# A minibinder against galactosyl transferase

The target was galactosyl transferase, with the sequence: MTALTFVVPVRHPKNARDWPQLKANLAQTVKSISAQAHPDWRGLIVANTGSDLPPLPDRFGVEWVDFAPNVLHDQGRATKQDFLEAFRLDKGRRVLRGMLSARGSRFFMISDDDDFVSARLAGFAAERPQAHGWRIATGWVWGDGGSVVMRHDNFNRVCGTSLVVRADAYGLPERFEDASADYIKSMLGGHYRVPGFLADRGAPLEDLPFDGAVYRIGQAGSHSMTPGIFKKYIFNREALRDPAQVWSHLKALRPLTASMRREFFGER

The starting binder had the sequence: MSDLKEVMIDMLEDLADVTENPKNKQFVLNFLEDIKATPDEKSLLSRKMSAFLRIISPREGISPRILNVFLKFFKEL

A model of the two together, with the target as the first chain:
């Protein structure tokens, strides 16, 4: 039985505006996950057959799928809600395929393909096999390529890489075909409401007692319009009308230290 | 504890990126290069940053209330 499996859903290549950038980001996420201090973990990429993936370490496997592209990617759409529903369904069915292929895992963590996780997670979970799981209440925001991070105390609201949940708390169906669309979207495709759903089912999550993940915003690259922390949280119309909000965000800033790079980015 | 110079550089890069007025953008970029070349001495960096903020804020329509938040932050950092 594996203590913690990180399930990493990857979108269909036709749904990626910049696959080379996605591939580079995924390589960094894989490196992050691979830095777990405790050995009792596995990584599982869920990707369409033929997807061009980065090299994977021995602890990673791939669940190959043949799902069609998300149709709302290429067309004018009726509402933002319809787009979000399609996104959650696409992500959730990939997550379900991954979890069903890894039933020997005690805990799962759904990890987005461009985020980072604490090296402490697998060991923490392995020591607490009786828990239902944990919500990452605090984590970090990192503007890609930047030297600064911002501590975020409402992390589960903003980042899908924020839950470590015991496999039997998910209520996984016996087969993929047995899952309803509503289950897939609500329990696996979304993240913010999942703690409430689990509490309602008698499996409440605890708050993780450390900063468990880093949420990447923006993308480093050739384009200077990539959002950074100051652009997202300080230099915008809403923030510049609210001195208390600006102060709160500024006070949450920390330099990205060598220790943080080791814990979250897998750097030596 | 925070490294003041790194925070200032990240902030100035983002500020330059969002600054649309070409003259103001060049002013931000010139200051960014000045900060990169400035010794990592807290009081010197803080004084330079305060002077810069007092010049650029009215040019970019940043209110006195927001300016004071920035000044307090870099003074206390």
């Amino acid at each position: 039985m594996t203590a913690l499996t990180f399930v990493v859903p990857v979108r269909h290549p036709k749904n990626a505006r910049d696959w080379p950038q996605l591939k580079a980001n995924l390589a960094q996420t894989v490196k992050s996950i691979s830095a777990q201090a405790h050995p009792d973990w596995r990584g599982l990429i869920v990707a369409n057959t033929g997807s061009d993936l980065p090299p994977l370490p021995d602890r990673f496997g791939v669940e190959w799928v043949d799902f069609a592209p998300n149709v709302l990617h290429d067309q004018g759409r009726a509402t933002k809600q319809d787009f979000l529903e399609a996104f959650r369904l696409d992500k959730g069915r990939r997550v379900l395929r991954g979890m069903l292929s890894a039933r020997g895992s005690r805990f799962f963590m759904i990890s987005d393909d461009d985020d980072f996780v604490s090296a402490r997670l697998a060991g923490f979970a392995a020591e607490r096999p009786q828990a239902h799981g944990w919500r990452i209440a605090t984590g970090w925001v990192w503007g890609d390529g930047g030297s600064v991070v911002m501590r975020h105390d409402n992390f589960n609201r903003v980042c899908g890489t924020s839950l470590v949940v015991r496999a039997d708390a998910y209520g996984l169906p016996e087969r993929f075909e047995d899952a309803s669309a509503d289950y897939i979207k609500s329990m696996l495709g979304g993240h913010y409401r999942v703690p409430g759903f689990l509490a309602d089912r008698g499996a409440p999550l605890e708050d993780l007692p450390f900063d468990g993940a880093v949420y990447r915003i923006g993308q480093a690259g050739s384009h200077s319009m990539t959002p950074g922390i100051f652009k997202k949280y300080i230099f915008n119309r809403e923030a510049l009308r609210d001195p208390a909000q600006v102060w709160s965000h500024l006070k949450a800033l920390r330099p990205l230290t060598a220790s943080m790079r080791r814990e979250f980015f897998g750097e030596r | 504890m925070s490294d003041l110079k790194e925070v200032m550089i990240d902030m100035l890069e983002d500020l330059a990126d969002v600054t649309e007025n070409p003259k103001n953008k060049q002013f931000v970029l010139n200051f960014l290069e000045d900060i990169k070349a400035t010794p990592d001495e807290k009081s010197l960096l803080s004084r330079k940053m305060s002077a810069f903020l007092r010049i650029i804020s009215p040019r970019e329509g940043i209110s006195p209330r927001i300016l004071n938040v920035f000044l307090k932050f870099f003074k206390e950092l």

All structures and all shifts in binding described here came from computation, not from experiment.

## Around target F235 and W247

The first design made the change M11F in helix 1 of the starting binder, which served as the initial reference. The methionine had rested against target F230 and F235. Predicted affinity fell sharply, and the change was dropped. The variant could not be placed on the target with confidence, so there were no new contacts to examine. A rigid ring may have been harder to accommodate than a flexible methionine, at least in this sequence.

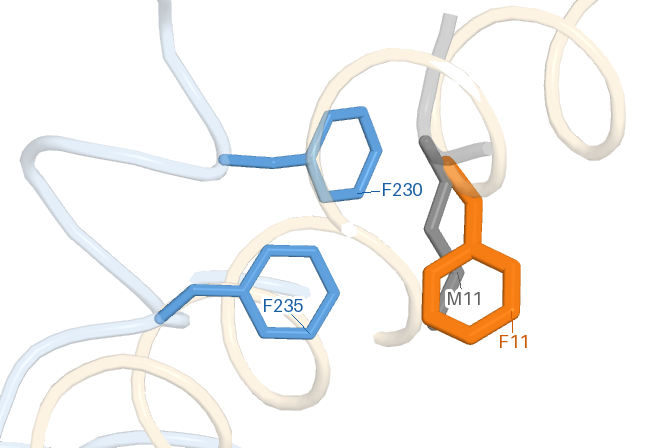
M11F is overlaid on the reference pose beside target F230 and F235, with the old side chain in gray, the new one in orange and target residues in blue. Dashes in these pictures mark polar contacts in a single prediction; the text follows the consensus of the predictions, so the two can differ.

The second design combined E6V in helix 1 with R65K and F70L in helix 4. Binder E6 had touched target S147, R65 had touched target P243, and F70 had lain against target I234, F235 and L250. This design was superior by the score and became the reference, with all three changes carried forward.

V6 and K65 kept the partners of their predecessors, while L70 only grazed L250. Elsewhere, binder D14 gained a hydrogen bond to the backbone of target I229, and binder F73 reached target W247. Binder D14 and V18 drew away from target F235, and D17 lost its close packing with target K231. The helices may have settled a little differently, but the gain could not be assigned to any one change.

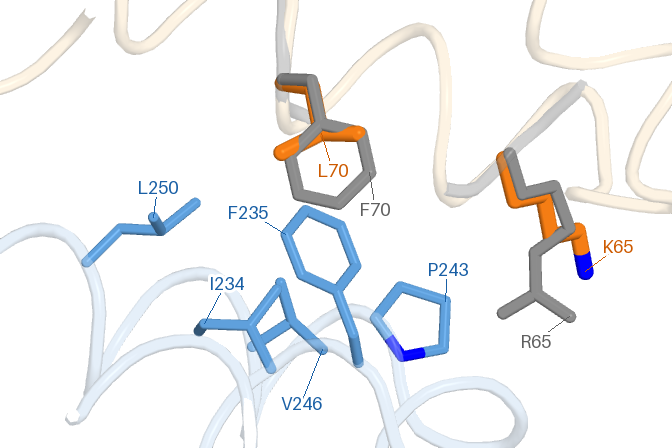
F70L and R65K are shown with target I234, F235, P243, V246 and L250.

Next, L70F alone returned phenylalanine to the position where leucine had just brushed target L250. The change was predicted to be neutral, and the reference kept L70. The ring contacted target I234, F235, V246 and L250, and binder V18 regained target F235. Evidently either hydrophobic residue could serve here, and a broader set of contacts did not by itself raise predicted affinity.

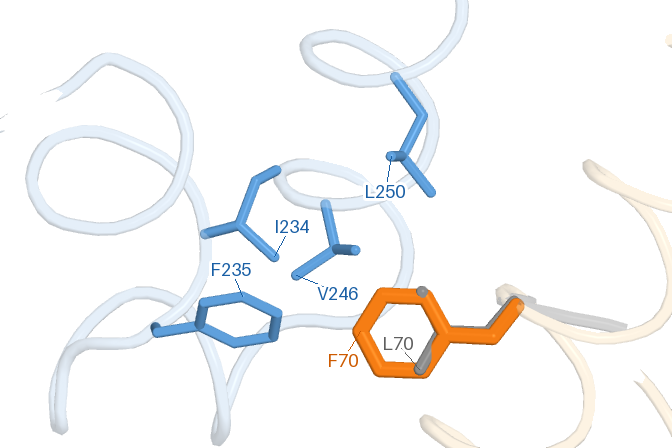
L70F is shown with target I234, F235, V246 and L250.

M11F was then made in the current reference, where the methionine still lay against target F230 and F235. Predicted affinity held about level, and M11 was retained. The phenylalanine met the same aromatic partners. Binder D14 and V18 recovered their contacts with target F235, as did D17 with target K231, while D14 lost its hydrogen bond to target I229. A change that had been very costly in the starting binder was thus tolerated here. One possible reason was that the smaller L70 left room near F235, although positions 6 and 65 also differed between the two backgrounds.

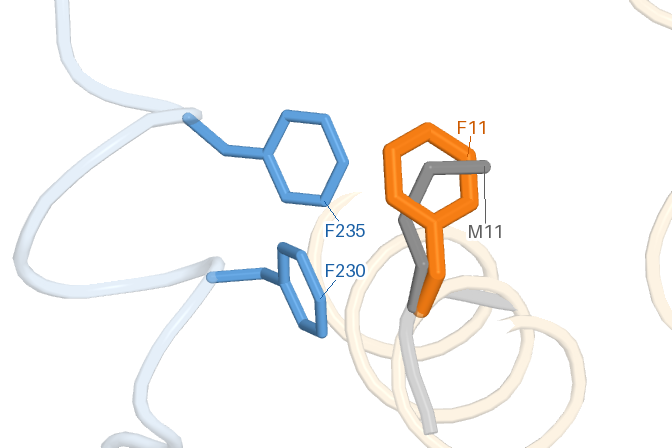
M11F is shown beside target F230 and F235.

The change K72Y replaced a helix 4 lysine that had lain along target W247. This design was predicted to bind far more weakly and was set aside. The tyrosine still touched W247, and binder D17 gained packing with target K231, but binder V69 lost contact with target P243 and V246. A lysine can lay its slender, flexible chain across a tryptophan ring, whereas the bulkier tyrosine may have displaced the neighbouring turn of the helix.

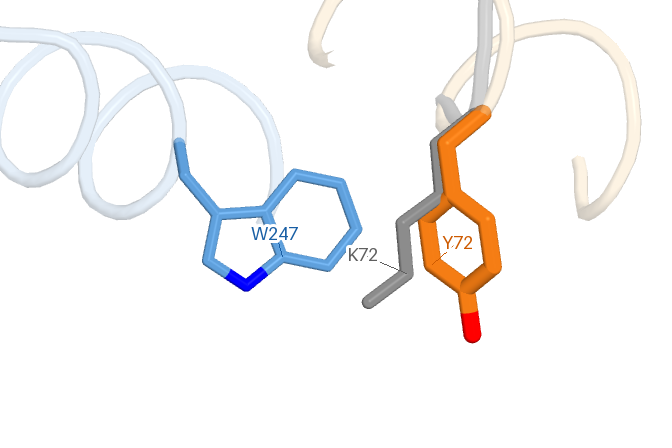
K72Y is shown beside target W247.

## The target strands and the helix at P243

Near the binder's N terminus, D3F replaced an aspartate that had touched only target P255. Predicted affinity rose, and this design became the reference. F3 spread across target V148, L253, R254 and P255, and binder V7 came into contact with target F230. These strand residues offered a largely nonpolar surface, which probably suited an aromatic ring better than a short, charged side chain. The gain came even though binder D10 lost its packing with target V148 and its hydrogen bonds to the backbone of target S147 and V148.

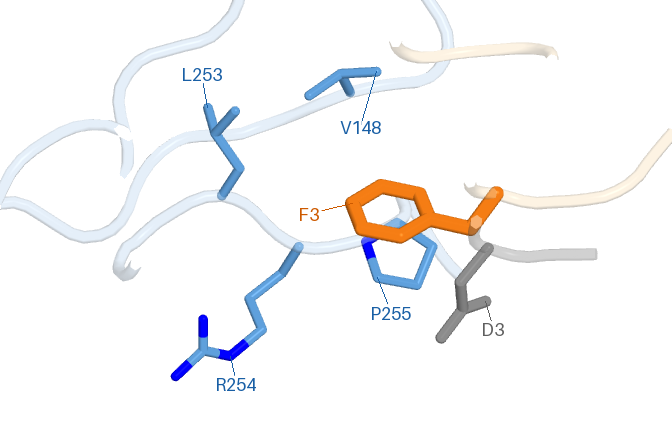
D3F is shown with target V148, L253, R254 and P255.

The following design brought together V6S, L15I and the loop change S63P. Binder V6 had touched target S147, L15 had rested on target F235, and S63 had only skimmed target L240. Together the changes were predicted to be neutral, and none was kept. S6 made glancing contact with target S147 and V148, I15 stayed on F235, and P63 settled against L240. Binder D10 recovered its hydrogen bonds to the target backbone and V7 reached target V148, but the salt bridge between binder D17 and target K231 was lost. Small gains and losses may have cancelled, or each change may have mattered little.

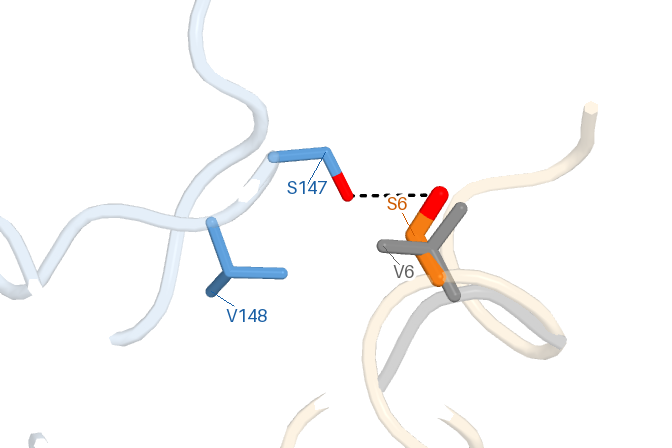
V6S is shown beside target S147 and V148.

Another design combined D14I, I66D and V69I. Binder D14 had sat against target G228, F230 and K231, hydrogen bonding to the backbone of the latter two. On helix 4, I66 had contacted target L240, P243 and V246, and V69 had contacted target P243, V246 and W247. The combination was far inferior by the score, so the reference stood.

No reliable bound arrangement emerged. Isoleucine could not have replaced the hydrogen bonds of D14, whose carboxylate suited the exposed backbone at the start of a target helix. Aspartate at position 66 would also have brought a charge into a hydrophobic patch. Either was a plausible cause, but neither was separated from the other or from the added bulk of V69I.

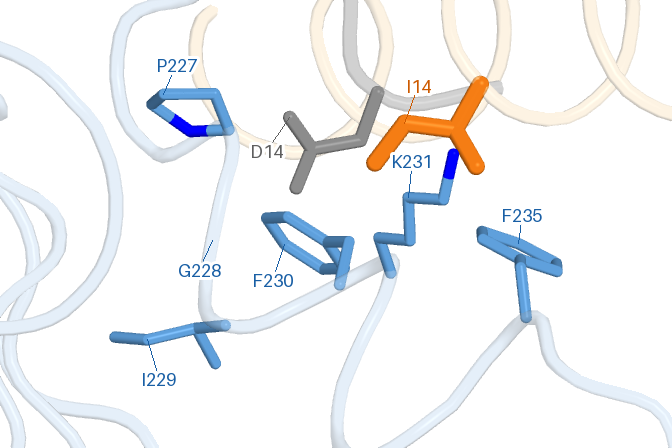
D14I is shown with target P227, G228, I229, F230, K231 and F235.

With K65R, the starting arginine returned in place of a lysine that had touched target P243. Predicted affinity scarcely moved, and K65 stayed. Arginine made the same contact, and binder D17 gained packing against target K231. Both long side chains could presumably offer the proline a similar stretch of hydrocarbon. Since reversing either R65K or F70L had made little difference, E6V was a candidate for the second design's gain, although it was never tested alone.

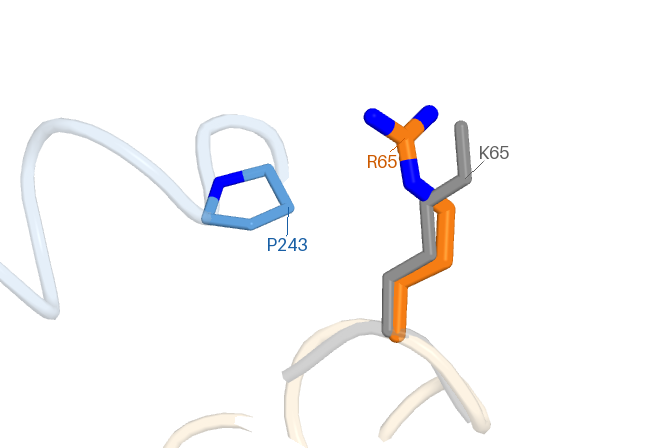
K65R is shown beside target P243.

The changes F3E, D10I and F73L were made together. Binder F3 had covered target V148, L253, R254 and P255, D10 had touched target F230, and F73 had lain against target W247, L250 and L253. The set was predicted to be strongly deleterious and was discarded. The modelled complex was too uncertain to yield contacts. Glutamate probably forfeited the nonpolar contact made by F3, but removing the acid at position 10 or shrinking the side chain at 73 could also have contributed.

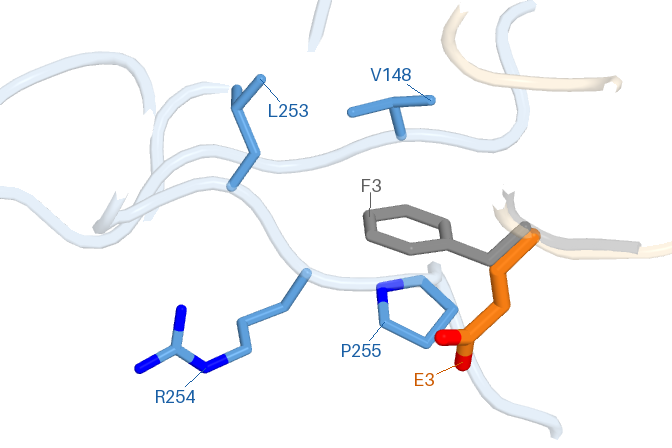
F3E is overlaid on the reference pose with target V148, L253, R254 and P255.

## The margins of the interface

The change L4K placed a lysine in helix 1 where leucine had made no lasting contact with the target. The design was about equal to the reference by the score and was not adopted. The lysine likewise found no steady partner. Although adjacent to F3 in sequence, this position was probably turned away from the target by the twist of the helix.

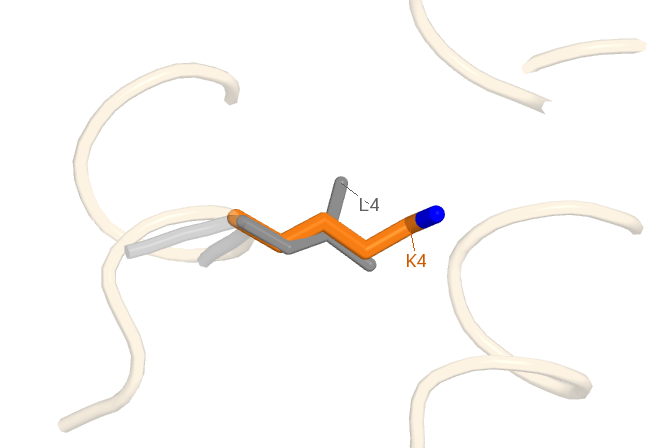
L4K is shown with no target residue near enough to be drawn.

K65E reversed the charge of the binder residue lying against target P243. It was predicted to be neutral, and the lysine remained. Glutamate touched the proline just as lysine and arginine had. The similar results for all three suggested that charge mattered little at this position.

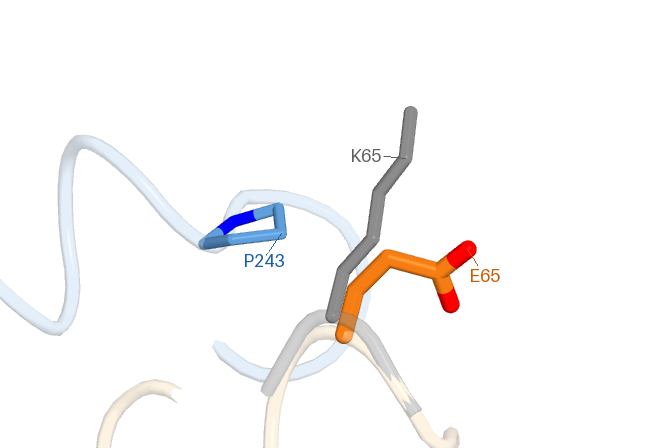
K65E is shown beside target P243.

## Helix 1 along target V148 and F230

V7A shortened a binder side chain that had rested on target F230. Predicted affinity was essentially unchanged, and the reference kept its valine. Alanine lay only at the edge of contact with target V148 and F230. Binder D10 gained a contact with V148, while binder F73 lost target W247. The valine's extra methyl groups therefore seemed to contribute little.

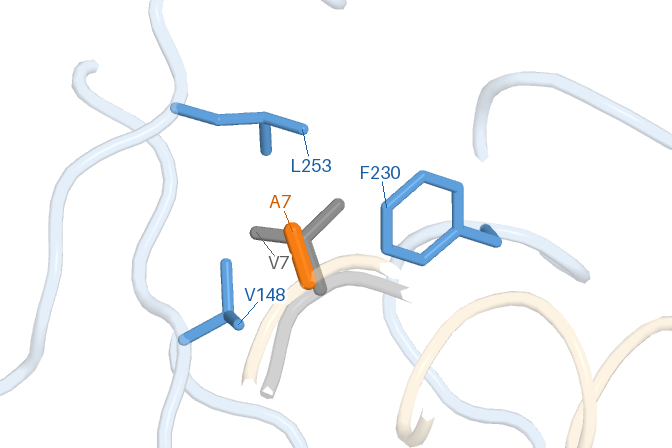
V7A is shown with target V148, F230 and L253.

A further design carried F3V, M11Y and K72Q. Binder F3 had spanned target V148, L253, R254 and P255, M11 had met target F230 and F235, and K72 had lain on target W247. Predicted affinity fell steeply, and the reference was unchanged. With no trustworthy placement of the binder, contacts could not explain the loss. Valine may have been too short to cover the strands, tyrosine may have pushed a hydroxyl into a nonpolar site, and glutamine may have suited the tryptophan less well than lysine. Their separate effects remained unknown.

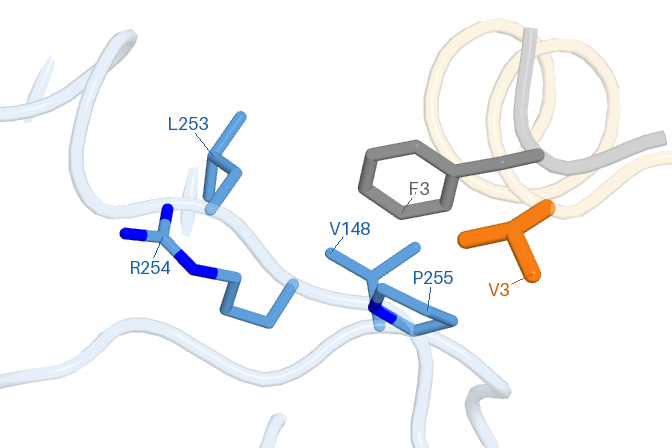
F3V is overlaid on the reference pose with target V148, L253, R254 and P255.

D10E added a methylene group to a binder residue that, in the reference, touched only target F230. The design was predicted to bind more tightly and became the new reference. E10 kept F230, reached target G146 and V148, and formed a hydrogen bond to the backbone of target S147, although binder F73 lost contact with target W247. The longer side chain probably let the carboxylate reach the loop from which aspartate had withdrawn when F3 was introduced.

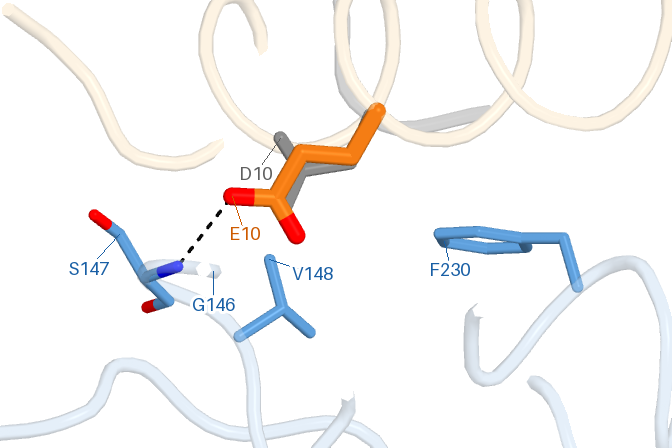
D10E is shown with target G146, S147, V148 and F230.

## The interface as a whole

The best design overall carried D3F, E6V, D10E, R65K and F70L. It was far superior to the starting binder by the score, and its interface was predicted with confidence.

Its sequence was: MSFLKVVMIEMLEDLADVTENPKNKQFVLNFLEDIKATPDEKSLLSRKMSAFLRIISPREGISPKILNVLLKFFKEL

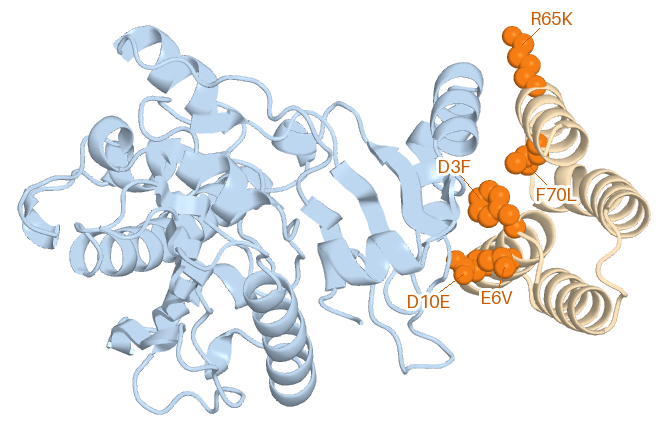
The whole final complex is shown with the target in pale blue, the binder in pale orange and the side chains that differ from the start as orange spheres.

The predictions favored a binder that laid two helices over the target's hydrophobic surface and used acidic side chains to reach exposed backbone. The clearest preferences, each isolated by a single change, were phenylalanine at binder position 3, against target V148 and L253 to P255, and glutamate at position 10, reaching the target loop at S147. Helix 1 also presented the nonpolar M11 and L15 to the patch formed by target F230 and F235, D14 to the backbone of target G228, F230 and K231, and D17 to the charge of K231. Helix 4 set the hydrophobic I66, V69 and F73 along the target surface from L240 to L253, with the slender K72 on target W247. Support for D14, L15, D17, I66, V69 and F73 was less direct, resting on modelled contacts or combined changes.

Binder positions 4, 7, 65 and 70 tolerated the alternatives tried. The predictions argued against tyrosine at 72 and called for caution with an aromatic ring at 11, which was neutral at best and depended on the surrounding sequence. They also disfavored combinations that removed the ring at 3, or that replaced the hydrogen-bonding acid at 14 while placing a charge at 66.